User: The target is a bacterial VOC family protein: MAHLVTSIAHIGIRVHDLTRAEAFYALLGFEHVMGPVGPEPVAIISHPAGIEINLVLNAPAADTPNVLMDVPVKKPGITHFALRVTDLEAVQALLEGAGVTVTEGPINFPNGGRAFFVRDPDGNVVELNWAPKAAS

The starting antibody Fv is: VH: EVQLVQSGAEVKKPGASVKVSCKASGYTFTVRFMHWVRQAPGQGLEWIGYIDPGSGLATYRRKFQGRVTMTADTSTSTVYMELSSLRSEDTAVYYCARLYSGPDGHSYWGQGTLVTVSS VL: DVQVTQSPSSLSASVGDRVTITCRSSQSLLYPNFGSVLSWYLHKPGKAPQLLIYEVSNRASGVPDRFSGSGSGTDFTLTISSLQPEDFATYYCQQRRYFPTTFGQGTKVEIK

Predicted starting complex, target first:
Amino acid sequence: MAHLVTSIAHIGIRVHDLTRAEAFYALLGFEHVMGPVGPEPVAIISHPAGIEINLVLNAPAADTPNVLMDVPVKKPGITHFALRVTDLEAVQALLEGAGVTVTEGPINFPNGGRAFFVRDPDGNVVELNWAPKAAS
Amino acid sequence: EVQLVQSGAEVKKPGASVKVSCKASGYTFTVRFMHWVRQAPGQGLEWIGYIDPGSGLATYRRKFQGRVTMTADTSTSTVYMELSSLRSEDTAVYYCARLYSGPDGHSYWGQGTLVTVSS
Amino acid sequence: DVQVTQSPSSLSASVGDRVTITCRSSQSLLYPNFGSVLSWYLHKPGKAPQLLIYEVSNRASGVPDRFSGSGSGTDFTLTISSLQPEDFATYYCQQRRYFPTTFGQGTKVEIK
Repeated sequence: MAHLVTSIAHIGIRVHDLTRAEAFYALLGFEHVMGPVGPEPVAIISHPAGIEINLVLNAPAADTPNVLMDVPVKKPGITHFALRVTDLEAVQALLEGAGVTVTEGPINFPNGGRAFFVRDPDGNVVELNWAPKAAS
Repeated sequence: EVQLVQSGAEVKKPGASVKVSCKASGYTFTVRFMHWVRQAPGQGLEWIGYIDPGSGLATYRRKFQGRVTMTADTSTSTVYMELSSLRSEDTAVYYCARLYSGPDGHSYWGQGTLVTVSS
Repeated sequence: DVQVTQSPSSLSASVGDRVTITCRSSQSLLYPNFGSVLSWYLHKPGKAPQLLIYEVSNRASGVPDRFSGSGSGTDFTLTISSLQPEDFATYYCQQRRYFPTTFGQGTKVEIK
């Protein structure tokens, strides 16, 4: 018997402005490939490693608090997503050089992994995650 | 208006390197990837790779891995593609391109740079 | 790599003819619920390639309505409803659904 779930197909995130969001995710290797299309609408950005993000464009253009992360009441929801990286220090230097602020970390995990967190322009939380290779 | 202006034609000997420039104007240089595509005589269009000017990170088609280097200079809004260990089959017109973005439905291409590799 | 294969490799036609060019992908280019990611270009010697159609059926800015695109998934078609003198060129399809992006081998449309 094969498992019915095989992988993550994409991550959907709501953003206020397409150009601004695309500029941020381009720093991490994402390129616009389709859209905006549909009633929301949605634009699709893609990474050479096979990672897809749906940028949902139906938020107001104004800078408003992220309703999950930037409000005093903690509600259930997706708090972040994590991107695996080959070199944590290099990606941190890249992001900081582009004016992106590290909002948490770097942190060290008990398994030897390391991570830090940033916000996209709409306050969505992105984790940059490095894992040690498995011992052989 | 968006413009991509490339450096002039080059004649090279086998084993040499060539560096082609592509100066961008009319948009925010760091918000779109710059692609490189070539066409050898009698052949179709061949994608070489791209660079994100904002990060400087380049990704190449496997065929060119190890021989091509792409760089960006944000102070001059210029992308460079360097191809080393040239062979006669590298004779081609080389284009830089900003591929379409859905909102504006346009693609923008440089005028092309002929690179001739002859012994 | 995802291959896109055009048919025919060349054709001869007269001004006013209806021309159809096909592009077949080795795997589906569809983003389910959104559409397929295939573009068509026109290329003349000495000129830069010109985008004609993006996302299968959308004409790029300034492209005449005699150019149309159709298809989904793996099979795509570019149609020129009435060929004009400026349309004698080589046409390429390009997929951008999967890395690396790839072009078809080209279809040369020649005057008869």

Advisor: Every structure and effect described here is a computed prediction rather than a measurement.

User: Numbering each chain sequentially, would light Phe34Asn/Arg97Gly be expected to bind less well than the starting design?

Advisor: Yes, far weaker binding is predicted. Light Phe34 rests against target Met34, Val37, Val42 and Ile44, while light Arg97 forms a salt bridge with target Glu52. The variant cannot be placed reliably on the target. Losing either the hydrophobic cover or the charge pair could be responsible.

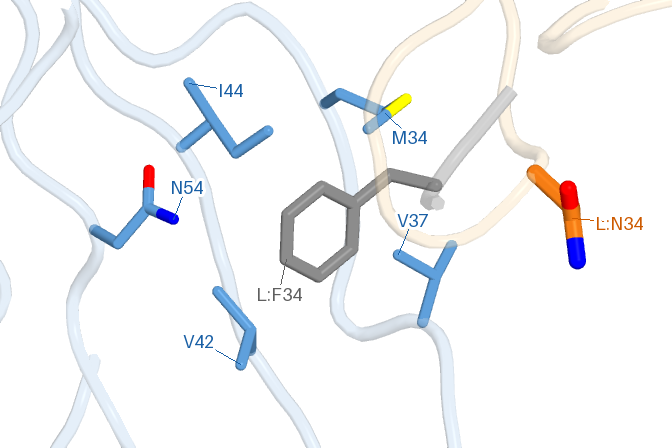
Light Phe34Asn, with the old side chain gray and the new one orange, is shown beside target Met34, Val37, Val42, Ile44 and Asn54 in blue. In every panel, a dashed line is a polar contact in that particular model; the discussion ignores those that don't recur across predictions.

User: Is heavy Tyr50Asp expected to increase affinity?

Advisor: No; little change is expected. Heavy Tyr50 lies against target Glu31, and aspartate puts a like charge near that glutamate. The contacts do not explain why this is tolerated. The starting design remains the parent sequence, the best so far and the basis for the next variant.

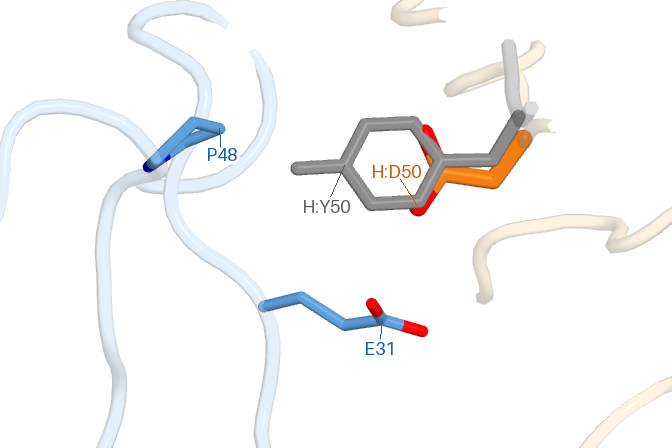
Heavy Tyr50Asp is shown with target Glu31 and Pro48.

User: How does heavy Ser55Trp/light Glu55Gln fare against the parent sequence?

Advisor: It is predicted to fare far worse. Heavy Ser55 touches target Leu27 and Leu94, while light Glu55 contacts target Met34 and hydrogen-bonds to the Gly35 backbone. No dependable binding arrangement emerges for the variant. Tryptophan may be too bulky, or glutamine may disturb the hydrogen bond; the effects cannot be separated.

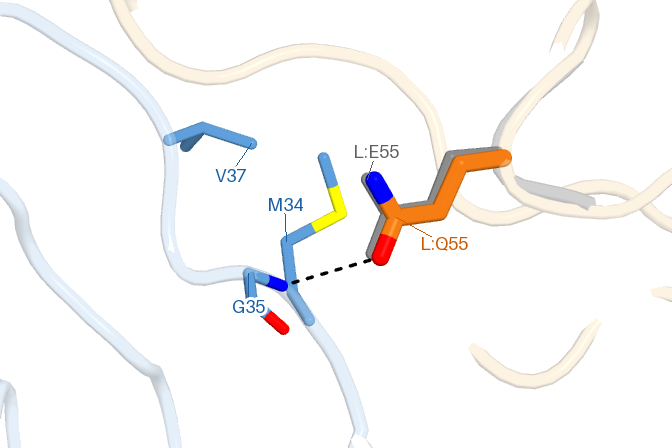
Light Glu55Gln appears with target Met34, Gly35 and Val37.

User: Is the heavy His35Asn/light Arg96Leu version predicted to be a better binder?

Advisor: No, it is predicted to be a much poorer binder. Both original residues engage target Glu31, heavy His35 through a hydrogen bond and light Arg96 through a salt bridge. The arginine also bonds to the target His32 backbone. The variant's placement is uncertain, but changing two partners of one glutamate plausibly leaves its charge poorly compensated.

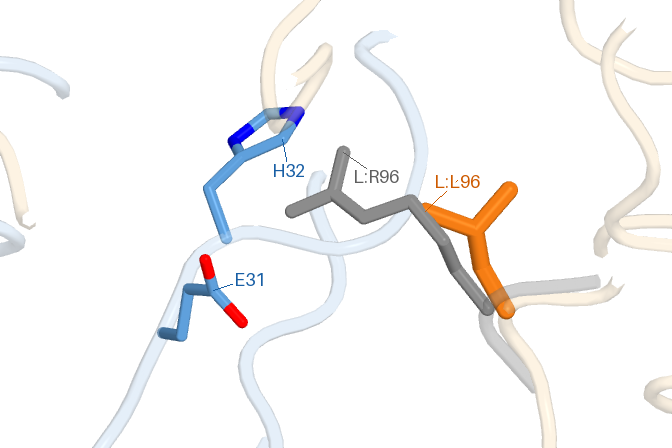
Light Arg96Leu is overlaid on the parent's pose beside target Glu31 and His32.

User: Tighter or looser predicted binding after light Tyr31His?

Advisor: Looser, as modelled. Light Tyr31, in CDR-L1, spans target Val33, Met34, Ile44 and Glu52. Histidine keeps the Ile44 contact and hydrogen-bonds to Glu52, but loses Val33 and Met34. The new bond apparently cannot repay the hydrophobic packing that the smaller, more polar ring gives up.

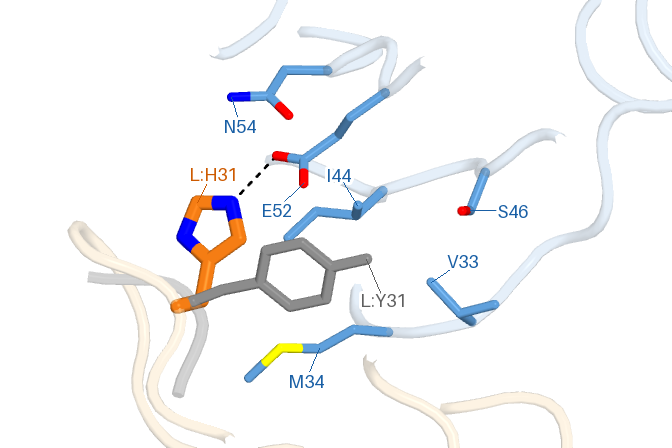
Light Tyr31His is shown with target Val33, Met34, Ile44, Ser46, Glu52 and Asn54.

User: Heavy Thr59Phe/light Phe34Met: good idea or bad idea for binding?

Advisor: Good idea; predicted affinity rises. Heavy Thr59, in CDR-H2, has no consistent target contact, whereas phenylalanine reaches target Gly29 and Pro48. The light-chain methionine covers target Met34, Val37, Val42 and Ile44, as the ring it replaces does. The added heavy-chain packing is a plausible cause, though neither substitution is tested alone. Both enter the parent sequence.

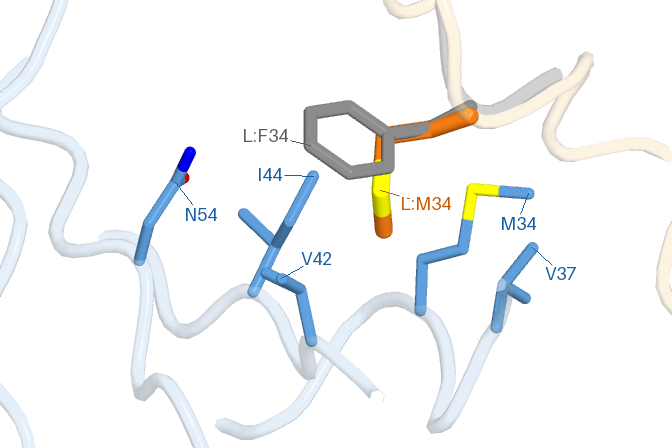
Light Phe34Met appears with target Met34, Val37, Val42, Ile44 and Asn54.

User: Would heavy Phe33Arg be expected to bind less well than this parent sequence?

Advisor: Yes, weaker binding is predicted. Heavy Phe33, in CDR-H1, lies across target Ala26, Gly29, Phe30 and Glu31. Arginine bonds to the Gly29 backbone and forms a salt bridge with Glu31, but covers less of this surface. Heavy Tyr50, Asp52 and Ser55 also lose their respective contacts with target Glu31, Ala26 and Leu27, suggesting that the ring helps seat its neighbors.

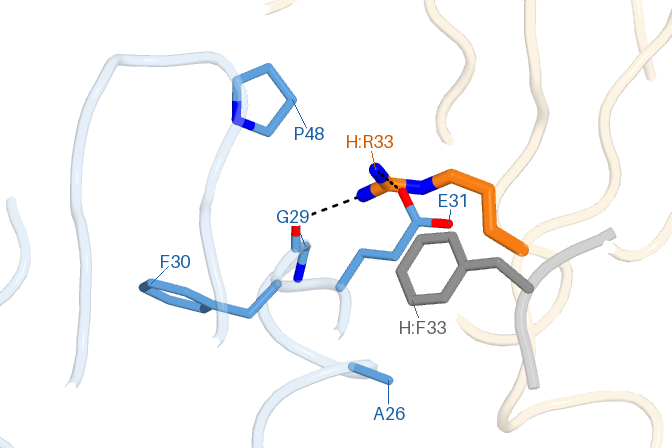
Heavy Phe33Arg is shown with target Ala26, Gly29, Phe30, Glu31 and Pro48.

User: Is heavy Phe59Ser/light Tyr31Met expected to increase affinity?

Advisor: No; a decrease is expected. Serine at heavy 59 loses target Gly29 and only grazes Pro48. Methionine at light 31 retains target Met34 and Ile44 but loses Val33 and Glu52, and heavy Ser55 parts from target Leu94. Packing thins at both substituted sites, so either may contribute.

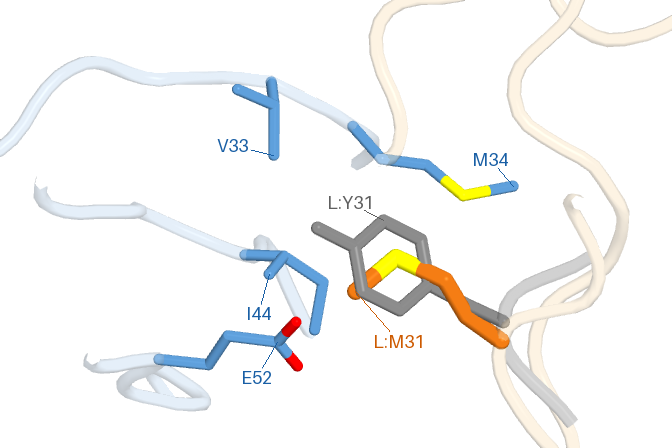
Light Tyr31Met appears with target Val33, Met34, Ile44 and Glu52.

User: How does light Arg96Lys fare?

Advisor: About equally, by prediction. Lysine at this CDR-L3 position preserves both the salt bridge to target Glu31 and the hydrogen bond to the His32 backbone, so either long, positive side chain seems adequate. The parent sequence keeps arginine.

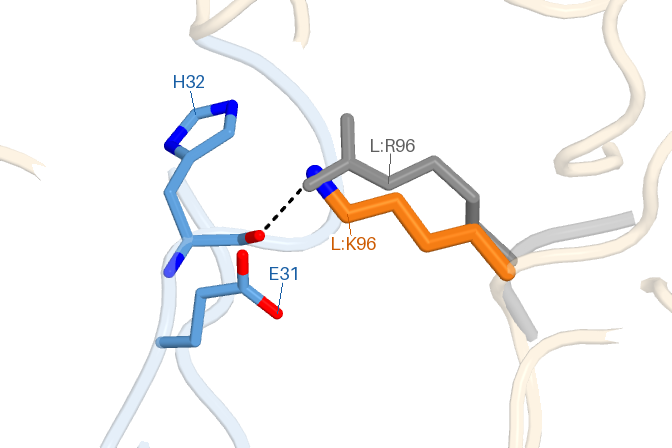
Light Arg96Lys is shown with target Glu31 and His32.

User: Is the heavy Phe33Tyr/Tyr100Phe version expected to be a better binder than the parent sequence?

Advisor: No, it is modelled as a poorer binder. Heavy Tyr33 adds hydrogen bonds to the backbone of target Ala26, Gly29 and Phe30 but loses packing against Phe30, and heavy Asp52 loses target Ala26. Heavy 100, in CDR-H3, merely brushes target His32 and Val33 as tyrosine, and only His32 as phenylalanine. Either substitution could be responsible; extra hydrogen bonds do not guarantee a gain.

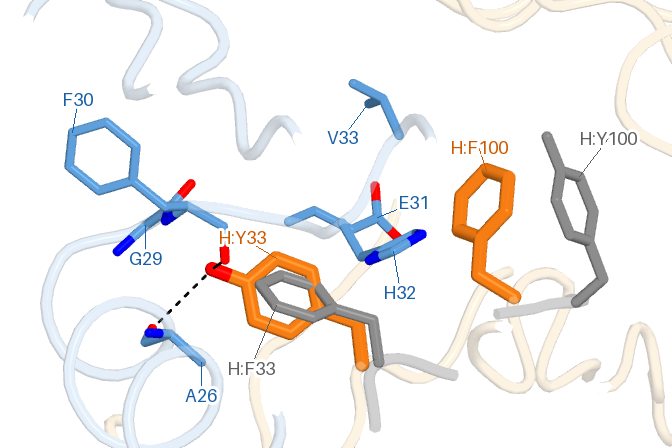
Heavy Phe33Tyr/Tyr100Phe appears with target Ala26, Gly29, Phe30, Glu31, His32 and Val33.

User: Tighter or looser predicted binding after heavy Phe33Lys?

Advisor: Much looser, the prediction says. Lysine bonds to the target Phe30 backbone and touches Glu31, but gives up the ring's packing against Ala26, Gly29 and Phe30. As with arginine, a flexible charged chain seems a poor replacement for a flat, nonpolar face.

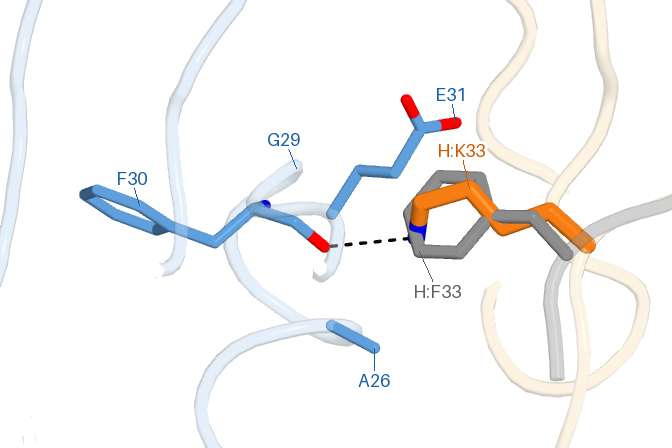
Heavy Phe33Lys is shown with target Ala26, Gly29, Phe30 and Glu31.

User: Light Arg96Thr: good idea or bad idea?

Advisor: Bad idea; predicted binding drops sharply. The modelled complex is too uncertain to assign new contacts, but threonine is uncharged and probably too short to reach target Glu31 and His32 as arginine does. Since lysine is tolerated, this points to a need for length and positive charge.

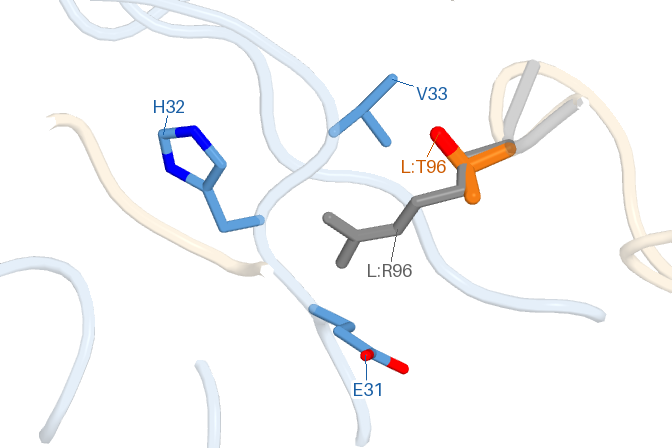
Light Arg96Thr appears with target Glu31, His32 and Val33.

User: Would light Tyr31Phe be expected to bind less well than the parent sequence?

Advisor: No; better binding is predicted. Phenylalanine keeps the packing against target Val33, Met34 and Ile44, dropping only the Glu52 contact. This patch seems to prefer a fully nonpolar ring, which also fits the reduced coverage by histidine and methionine. The substitution joins the parent sequence.

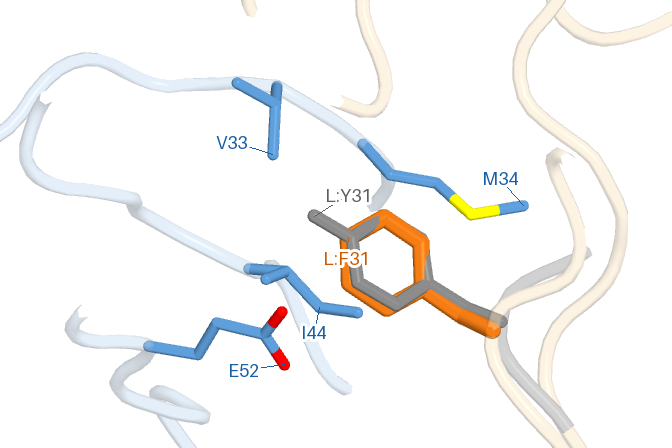
Light Tyr31Phe is shown with target Val33, Met34, Ile44 and Glu52.

User: Is heavy Asp52Ser expected to increase affinity?

Advisor: Yes, an increase is expected. Aspartate at this CDR-H2 position simply rests against target Ala26, whereas serine hydrogen-bonds to its backbone. Heavy Ser55 also gains a bond to the target Leu27 backbone, and heavy Val31 and Phe59 pick up target Ala23 and His47, respectively. A small, neutral side chain may let the loop settle against the target helix. The substitution is carried forward.

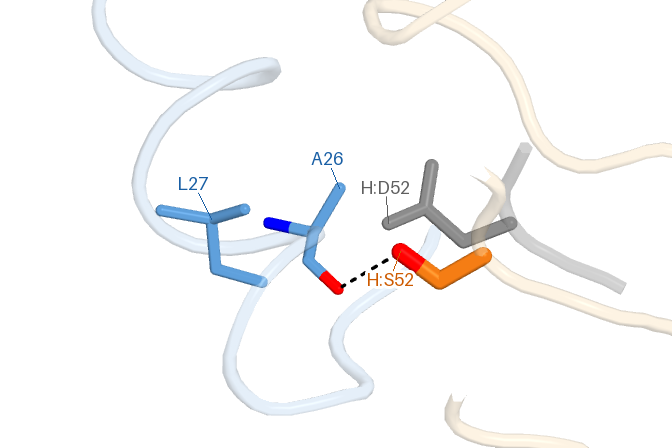
Heavy Asp52Ser appears with target Ala26 and Leu27.

User: How does heavy Val31Ile fare compared with the parent sequence?

Advisor: It is predicted to fare about equally. Both side chains touch target Ala23, and the extra carbon finds no new partner. The parent sequence keeps valine.

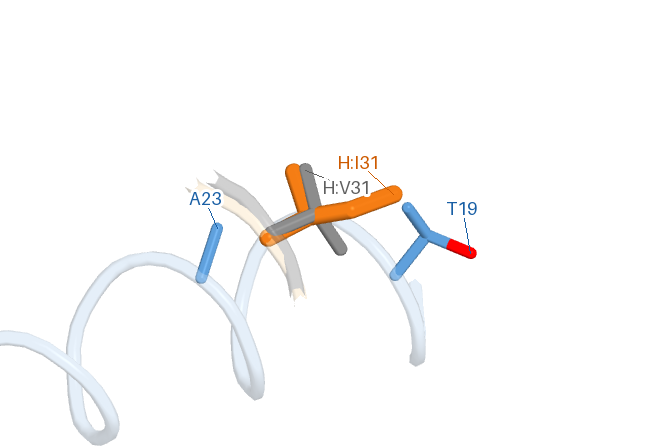
Heavy Val31Ile is shown with target Thr19 and Ala23.

User: Which design is best overall?

Advisor: The one carrying heavy Asp52Ser/Thr59Phe and light Tyr31Phe/Phe34Met. It is predicted to bind far better than the starting design, with a confidently modelled interface.

Its sequence is: VH: EVQLVQSGAEVKKPGASVKVSCKASGYTFTVRFMHWVRQAPGQGLEWIGYISPGSGLAFYRRKFQGRVTMTADTSTSTVYMELSSLRSEDTAVYYCARLYSGPDGHSYWGQGTLVTVSS VL: DVQVTQSPSSLSASVGDRVTITCRSSQSLLFPNMGSVLSWYLHKPGKAPQLLIYEVSNRASGVPDRFSGSGSGTDFTLTISSLQPEDFATYYCQQRRYFPTTFGQGTKVEIK

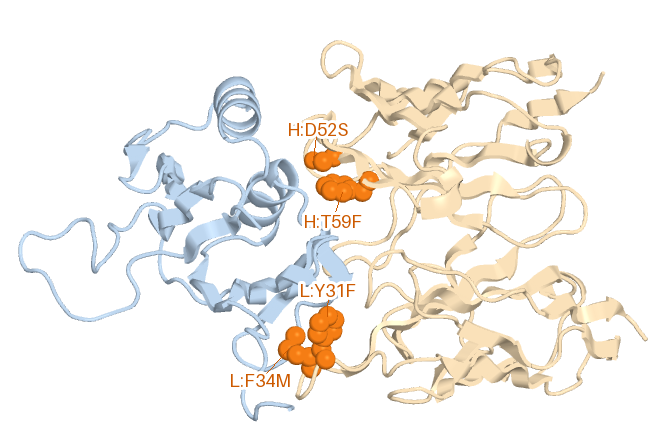
The whole final complex shows the target in pale blue and the binder in pale orange, with side chains that differ from the start as orange spheres.

User: What does this target want from a binder?

Advisor: The predictions favor a polar anchor flanked by nonpolar packing. The anchor is arginine or lysine at light 96, meeting target Glu31 and the His32 backbone, with heavy His35 also bonding to that glutamate.

For packing, they favor phenylalanine at heavy 33, over target Ala26 and Gly29 to Glu31, and at light 31, over target Val33, Met34 and Ile44. Heavy Phe59, near target Pro48, and light Met34, on the hydrophobic patch around target Val42, are favored as a pair. At heavy 52, a small, neutral hydrogen-bonding residue suits the target helix backbone. Heavy Ser55, light Glu55 and light Arg97 are prudent to keep, although the evidence comes only from paired substitutions. Heavy 31 and 50 each tolerate the one replacement tried.

The predictions argue against a short, uncharged residue at light 96, a positive charge at heavy 33, and trading broad nonpolar contact for new hydrogen bonds.